# Nanobody mutations against a tetratricopeptide repeat protein

The target was a tetratricopeptide repeat protein from a Gammaproteobacteria bacterium.

Target sequence: MDMLQSLLKLYDEGQDNVLLRFSLGNEYFKRERYDEAEHHLRAALAHDPEYSAAWKILGRTLADAGRPLEAVAVFERGIEVAEGRGDIQAAKEMRVFLKRARKAVEGGGAG

Starting nanobody, numbered sequentially along the chain: EVQLVESGGGVVQPGGSLRLSCVASRIDYILDLVAWYRQTPGNQRDWLATIILDDLTAYADSVKGRFTVSRDNAKNTVYLQMNSLRPEDTALYYCRDVDGDYWGQGTLVTVSS

This is the structural model for those sequences.
């Protein structure tokens, strides 16, 4: 049983919190399963809207899924959250991803 | 920047036990989502176990029943208790902070007769 399957078992058994939902979303993102990733990452943010890592991975999920306009909105909100919490590293990383997502919106996906 | 530090590796006989520890380089960085991995030369890192806070745990089939992950909240330290060790458990063991994606340099475990 791999990590994703083991975490899903915890979720199926009734566990539901920001860290578990983020872990699931992150594992789905790494496997390029973007719809499942988005679902769990949004649930993580419903548990804790100040969880900077979830904003970051959600934005990356949307960008990699070919939804750069939505990714821009998520990164802008995530940067605001990260800065408000003093999470300098997360804010810096999201600014890099935001710049890439904005270029993708402007070029219609042309890089 | 956060780095993780693993410790507790060493040489043991088959059937033996070791307890590995994982701490963050910054005292104010909370380790609440940690995974353990191991790696043999020439191979990818293999996931072993994850702990969420101090009580939600998940294990790879290869180590379930033999390895236990735990967290000491007061010390902000994550442990991997390894029992019934086998020669195939010989590897470099890493802890990972999953949400920040921080890794340590690893601690070597050698199981040999």
């Amino acid at each position: 049983m791999d990590m994703l399957q083991s975490l899903l078992k915890l979720y199926d058994e009734g566990q539901d919190n920001v860290l578990l939902r983020f872990s699931l979303g992150n594992e789905y993102f790494k496997r390029e399963r973007y719809d499942e990733a988005e679902h769990h990452l949004r649930a993580a943010l419903a548990h804790d809207p100040e969880y900077s890592a979830a904003w970051k991975i959600l934005g990356r999920t949307l960008a990699d899924a070919g939804r750069p306009l939505e990714a821009v909105a998520v990164f802008e909100r995530g940067i605001e959250v990260a800065e408000g919490r003093g999470d300098i590293q997360a804010a810096k990383e999201m600014r890099v991803f935001l710049k890439r997502a904005r270029k993708a919106v402007e070029g219609g996906g042309a890089g | 920047e956060v780095q993780l530090v693993e410790s507790g590796g060493g040489v043991v006989q088959p059937g033996g036990s070791l307890r590995l520890s994982c701490v963050a380089s910054r005292i104010d960085y909370i380790l609440d989502l940690v995974a353990w991995y191991r790696q043999t030369p020439g191979n990818q890192r293999d996931w072993l176990a994850t702990i969420i806070l101090d009580d939600l745990t998940a294990y790879a089939d290869s180590v379930k029943g033999r390895f236990t992950v735990s967290r000491d909240n007061a010390k902000n330290t994550v442990y991997l208790q390894m029992n019934s060790l086998r020669p195939e458990d010989t590897a470099l063991y890493y802890c990972r902070d999953v949400d920040g994606d921080y890794w340590g340099q690893g601690t070597l475990v050698t199981v040999s007769s």

All structures and changes in binding described here were predicted by computation, and none was measured.

## Asp99 to Phe

Asp99, in the nanobody's CDR3, rested against target Phe22 and Tyr51 and formed a hydrogen bond with the tyrosine. Relative to the starting design, which served as the first reference, Asp99 to Phe was predicted to bind worse.

The variant could not be placed reliably on the target, so its contacts were unknown. Phenylalanine might seem a natural partner for aromatic neighbours, but it is much bulkier than aspartate and cannot make the same hydrogen bond. Either difference may have counted against it.

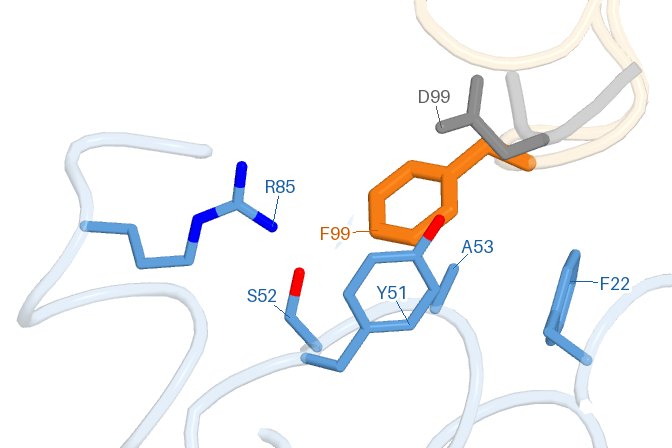
Asp99 to Phe near target Phe22 and Tyr51, with the old side chain in gray, the new one in orange and target residues in blue. Dashes in these pictures mark polar contacts in a single prediction; a bond that most other predictions lack is treated as absent in the text.

## Leu56 to Ile

Leu56, in CDR2, lay against Gln15 in a loop of the target. The Leu56 to Ile variant showed poorer predicted binding than the reference.

No dependable binding geometry emerged. Isoleucine matches leucine in size and hydrophobicity but branches closer to the backbone, which suggested that this position was sensitive to shape.

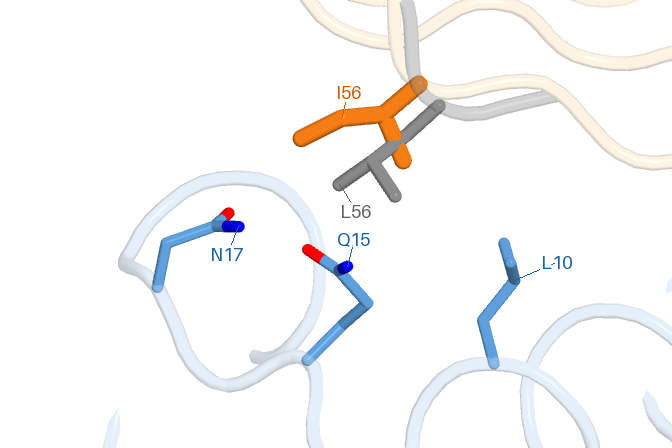
Leu56 to Ile beside target Leu10, Gln15 and Asn17.

## Ala58 to Gln

Ala58, also in CDR2, touched Ser6 on a target helix, and the backbone of the adjacent nanobody residue, Tyr59, hydrogen-bonded to the same serine. With Ala58 to Gln, computed binding came out weaker than for the reference.

The arrangement of the complex was uncertain. Where a backbone approaches the target this closely, there may be room for a methyl group but not for a longer polar side chain.

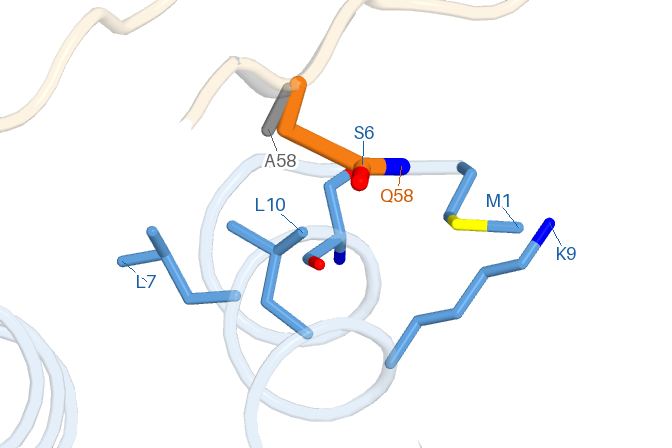
Ala58 to Gln, overlaid on the reference pose, near target Ser6, Lys9 and Leu10.

## Leu53 to Lys

Leu53, in CDR2, was one of several nanobody residues gathered around Leu19 on a target helix. Relative to the reference, Leu53 to Lys was predicted to bind better, and the mutation was carried forward in a new reference.

Lys53 still leaned on Leu19, and nanobody Leu56 gained a contact with target Leu10. The hydrocarbon stem of lysine can stand in for a leucine while its charged tip stays in water. The gain may have come from a small resettling of CDR2, since the lysine found no charged partner to explain it.

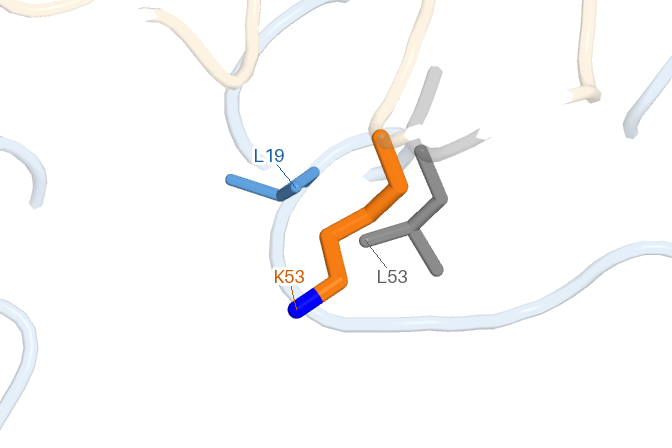
Leu53 to Lys next to target Leu19.

## Asp101 to Glu

In the new reference, Asp101 of CDR3 formed a salt bridge with target Lys30. The Asp101 to Glu variant showed poorer binding in the prediction, so the aspartate stayed.

Glu101 no longer paired with Lys30 and only grazed target Lys56, Ile57 and Arg60. Elsewhere, nanobody Thr50 lost its packing against target Met3. The charge was unchanged, so the extra methylene seemed to have put the carboxylate in a less useful place.

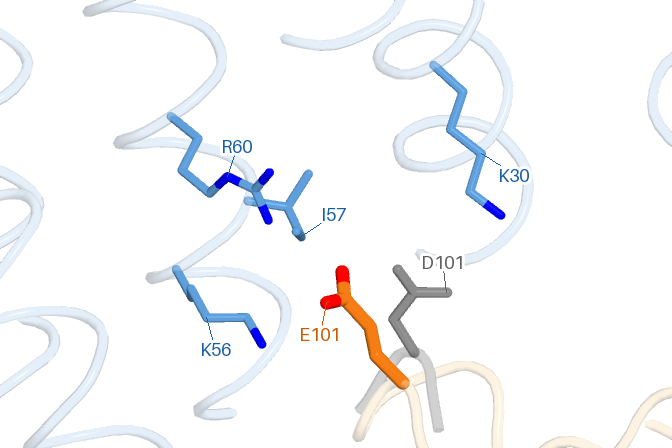
Asp101 to Glu with target Lys30, Lys56, Ile57 and Arg60.

## Leu56 to Tyr

Leu56 of CDR2 now touched both Leu10 and Gln15 of the target. With Leu56 to Tyr, predicted binding came out much weaker than for the reference.

The modelling did not settle on a trustworthy complex. A broad, rigid ring may have been too large for the space that leucine filled between the target's helix and loop.

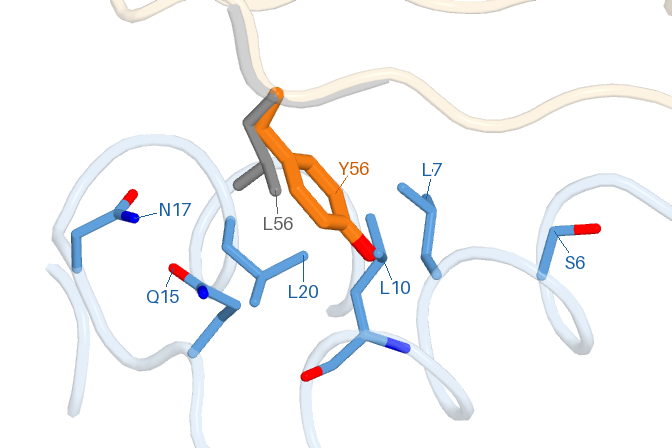
Leu56 to Tyr, superimposed on the reference pose, among target residues including Leu10, Gln15 and Leu20.

## Leu56 to Gln

This mutation replaced the same CDR2 leucine, the partner of target Leu10 and Gln15, with a polar residue of similar size. Relative to the reference, Leu56 to Gln was predicted to bind far worse.

Its position on the target was in doubt. An amide is likely a poor substitute for a hydrocarbon against Leu10. Together with the isoleucine and tyrosine variants, this implied that the site needed both the shape and the nonpolar character of leucine.

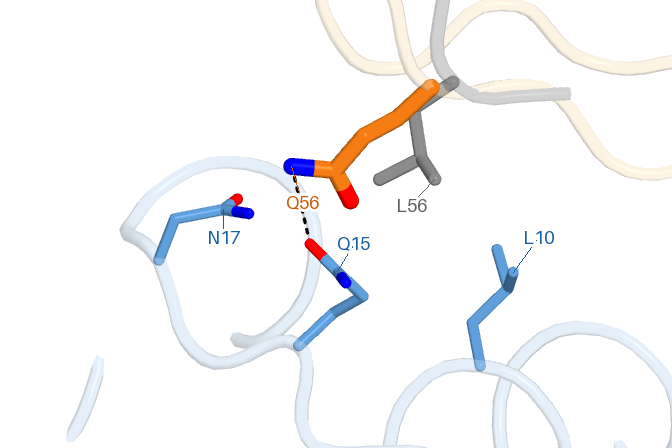
Leu56 to Gln near target Leu10, Gln15 and Asn17.

## Leu33 to Met

Leu33, in CDR1, sat against the ring of Phe22 on a target helix. The Leu33 to Met variant showed much poorer computed binding.

There was no reliable structure from which to read new contacts. Methionine is hydrophobic too, but it is unbranched and more flexible, and it may have failed to reproduce leucine's compact fit against the ring.

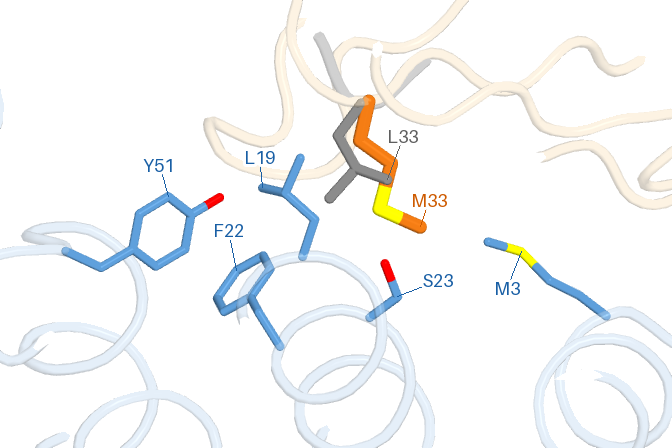
Leu33 to Met, laid over the reference pose, near target Leu19, Phe22 and Ser23.

## Ile52 to Arg

Ile52, in CDR2, nestled against the helical target residues Leu19 and Leu20. With Ile52 to Arg, modelled binding came out weaker than for the reference.

The prediction left the binding mode unresolved. Arginine would bring a long, charged side chain to a nonpolar patch, where it would likely fit poorly and give up water with little in return.

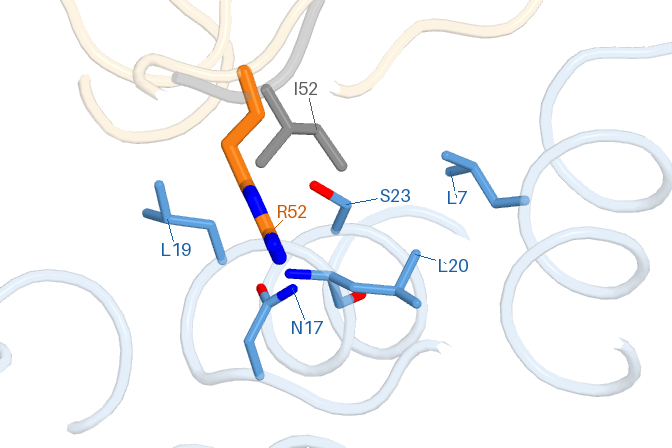
Ile52 to Arg, placed on the reference pose, beside target Leu19, Leu20 and Ser23.

## Ile52 to His

Here histidine replaced the CDR2 isoleucine that contacted target Leu19 and Leu20. Relative to the reference, Ile52 to His was predicted to bind much worse.

This variant also lacked a credible docked structure. A flat, polar ring would be expected to match the two leucines less well than a branched hydrocarbon does. Nothing in the contacts explained why it fared worse than arginine.

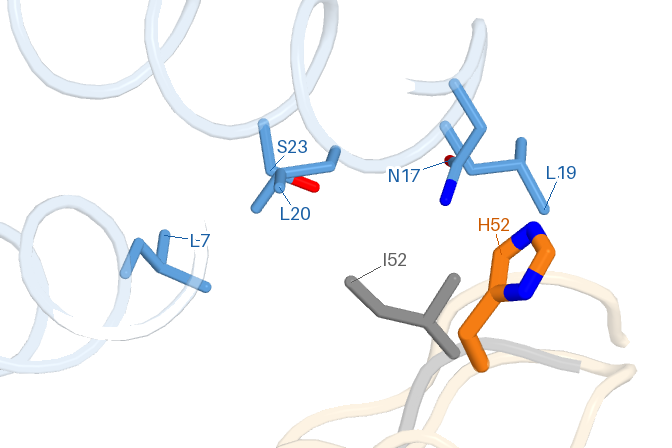
Ile52 to His, overlaid on the reference pose, with target Leu7, Leu19 and Leu20.

## Leu33 to Phe

This mutation put an aromatic ring in CDR1 where Leu33 had met target Phe22. The Leu33 to Phe variant showed far poorer predicted binding.

The complex was too uncertain to reveal whether the rings met. Aromatic pairing needs space and a suitable angle, and the larger side chain may have had neither. As with methionine, hydrophobicity alone appeared insufficient.

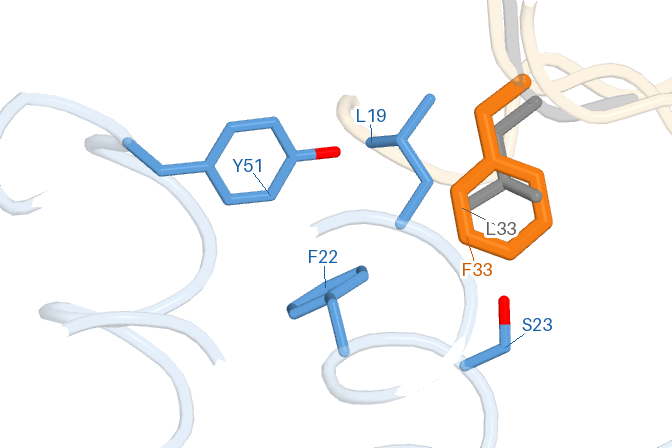
Leu33 to Phe near target Leu19, Phe22 and Tyr51.

## Ile52 to Met

Methionine offered another nonpolar side chain at the CDR2 position where Ile52 touched target Leu19 and Leu20. With Ile52 to Met, computed binding came out far weaker than for the reference.

No convincing orientation was found. Polarity could not account for this loss, so the likelier thread linking arginine, histidine and methionine was the removal of isoleucine's short, branched shape.

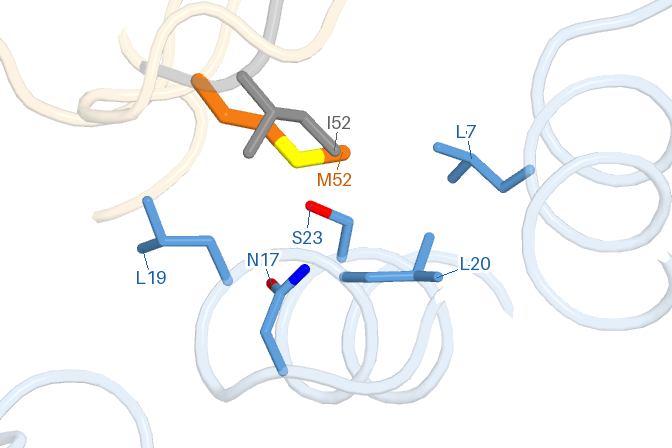
Ile52 to Met beside target Leu7, Leu19 and Leu20.

## Leu33 to Ser

Leu33, the CDR1 contact with target Phe22, was changed to a small polar residue. Relative to the reference, Leu33 to Ser was predicted to bind much worse.

The variant's placement was unreliable. Serine would likely leave a gap beside Phe22, suggesting that a smaller side chain upset the fit just as a longer or wider one had.

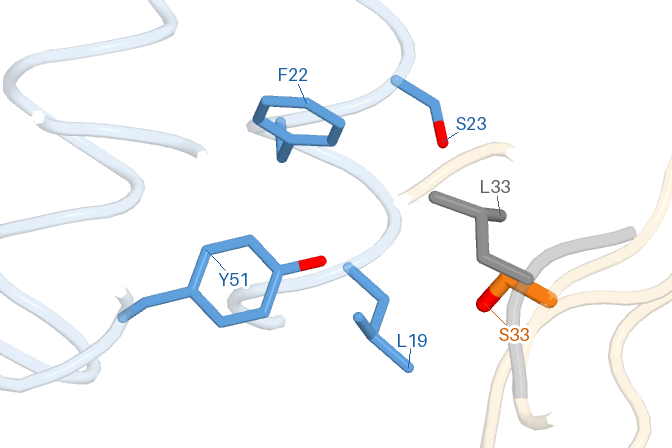
Leu33 to Ser, superimposed on the reference pose, near target Leu19, Phe22 and Ser23.

## Asp32 to Tyr

Asp32, in CDR1, touched target Leu19. The Asp32 to Tyr variant showed much poorer binding in the model.

No well-defined complex resulted, and the original contact did not explain the loss, since tyrosine would ordinarily suit a leucine neighbour. The ring may have been too bulky, or the aspartate may have helped shape CDR1.

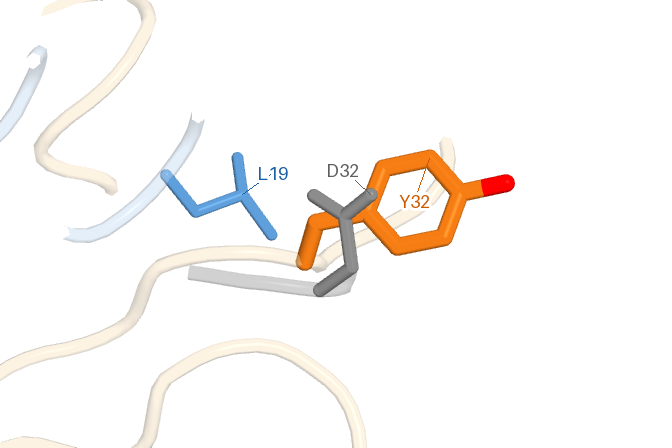
Asp32 to Tyr next to target Leu19.

## Asp99 to Ser

Asp99 of CDR3 lay against target Phe22 and Tyr51, with a hydrogen bond to the latter. With Asp99 to Ser, predicted binding came out much stronger than for the reference. Ser99 joined Lys53 in the new reference.

Serine kept the hydrogen bond to Tyr51 but no longer packed against either ring. It plausibly preserved the useful interaction while avoiding the cost of partly burying a charge. The earlier loss with phenylalanine fitted the same reading, that this site preferred a small residue able to form a hydrogen bond.

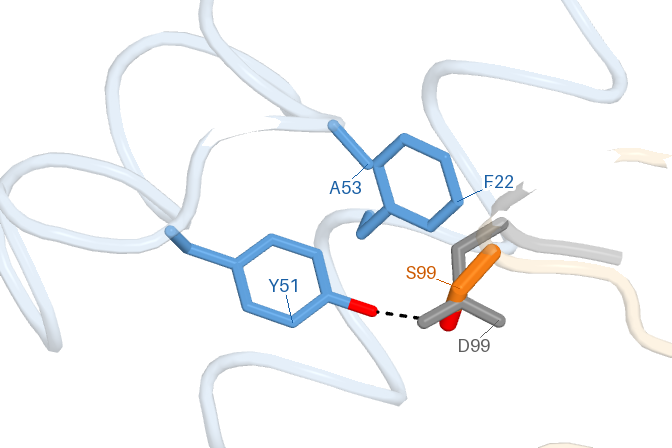
Asp99 to Ser with target Phe22, Tyr51 and Ala53.

## Leu33 to Lys

In the updated reference, Leu33 of CDR1 contacted both Leu19 and Phe22 of the target. Relative to that reference, Leu33 to Lys was predicted to bind far worse.

The modelling gave no firm placement. Lysine had served at position 53, also beside Leu19, but here it may have forced a charge into a more enclosed spot. Like every other replacement at position 33, it also gave up leucine's shape.

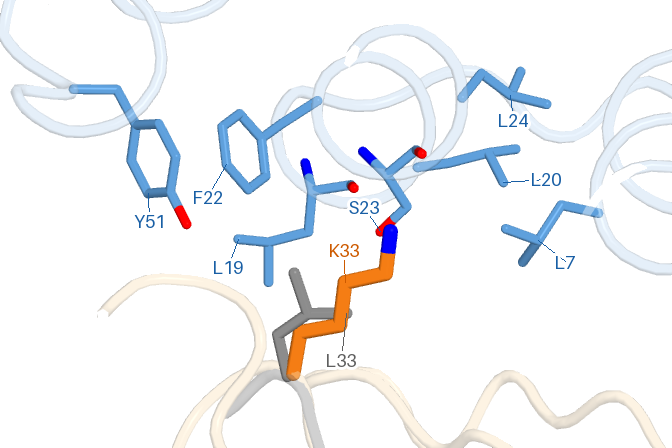
Leu33 to Lys, laid over the reference pose, among target residues including Leu19, Phe22 and Ser23.

## Thr50 to Ile

Thr50, in CDR2, only brushed target Met3. The Thr50 to Ile variant showed much better predicted binding, and the mutation was kept.

Ile50 packed against Leu7 on a target helix. Isoleucine retains threonine's branching near the backbone, but it lacks the hydroxyl and reaches farther. It likely filled nonpolar space that threonine had left unused.

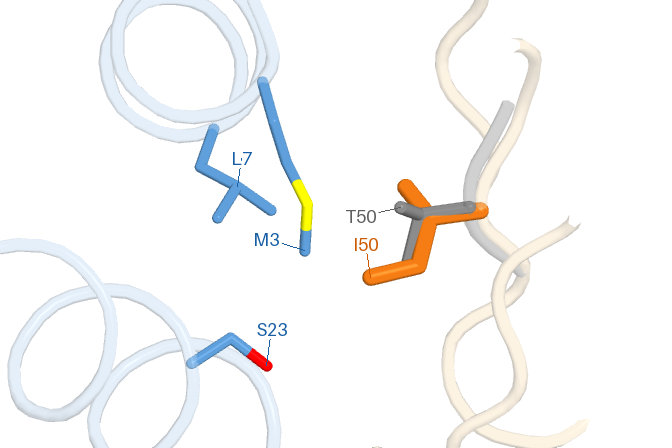
Thr50 to Ile near target Met3, Leu7 and Ser23.

## The resulting design

The best design combined Thr50 to Ile, Leu53 to Lys and Asp99 to Ser. It was predicted to bind far better than the starting nanobody, and its interface was modelled with confidence.

Final sequence: EVQLVESGGGVVQPGGSLRLSCVASRIDYILDLVAWYRQTPGNQRDWLAIIIKDDLTAYADSVKGRFTVSRDNAKNTVYLQMNSLRPEDTALYYCRDVSGDYWGQGTLVTVSS

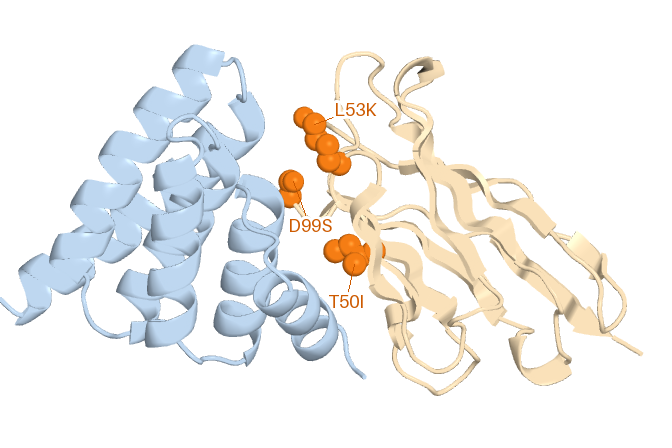
The final complex, with the target in pale blue, the nanobody in pale orange and the mutated side chains as orange spheres.

## What the predictions favored

The predictions favored closely fitting aliphatic side chains on the target's hydrophobic helical surface. Nanobody Leu33 covered target Leu19 and Phe22, Ile52 met Leu19 and Leu20, Ile50 reached Leu7, and Leu56 lay against Leu10 and Gln15. Around these, the preferred choices were a lysine at position 53 alongside target Leu19 and a small, neutral hydrogen-bonding residue at position 99 for target Tyr51.

In the framework, Trp47 rested on target Asp2, Met3 and Ser6, and Asp61 hydrogen-bonded to the backbone of Met1. Nanobody Lys64 and Arg96 remained near the like charges of target Lys9 and Lys30, respectively. None of these four positions was mutated, so their importance was untested.

The predictions weighed against every replacement tried for nanobody Leu33, Ile52 and Leu56, even hydrophobic ones. They also disfavored aromatic rings at positions 32 and 99, glutamine in place of Ala58 and glutamate in place of Asp101, although Asp101's salt bridge was not among the final contacts. A modest increase in bulk was favored where a residue had scarcely reached a nonpolar surface, as at position 50.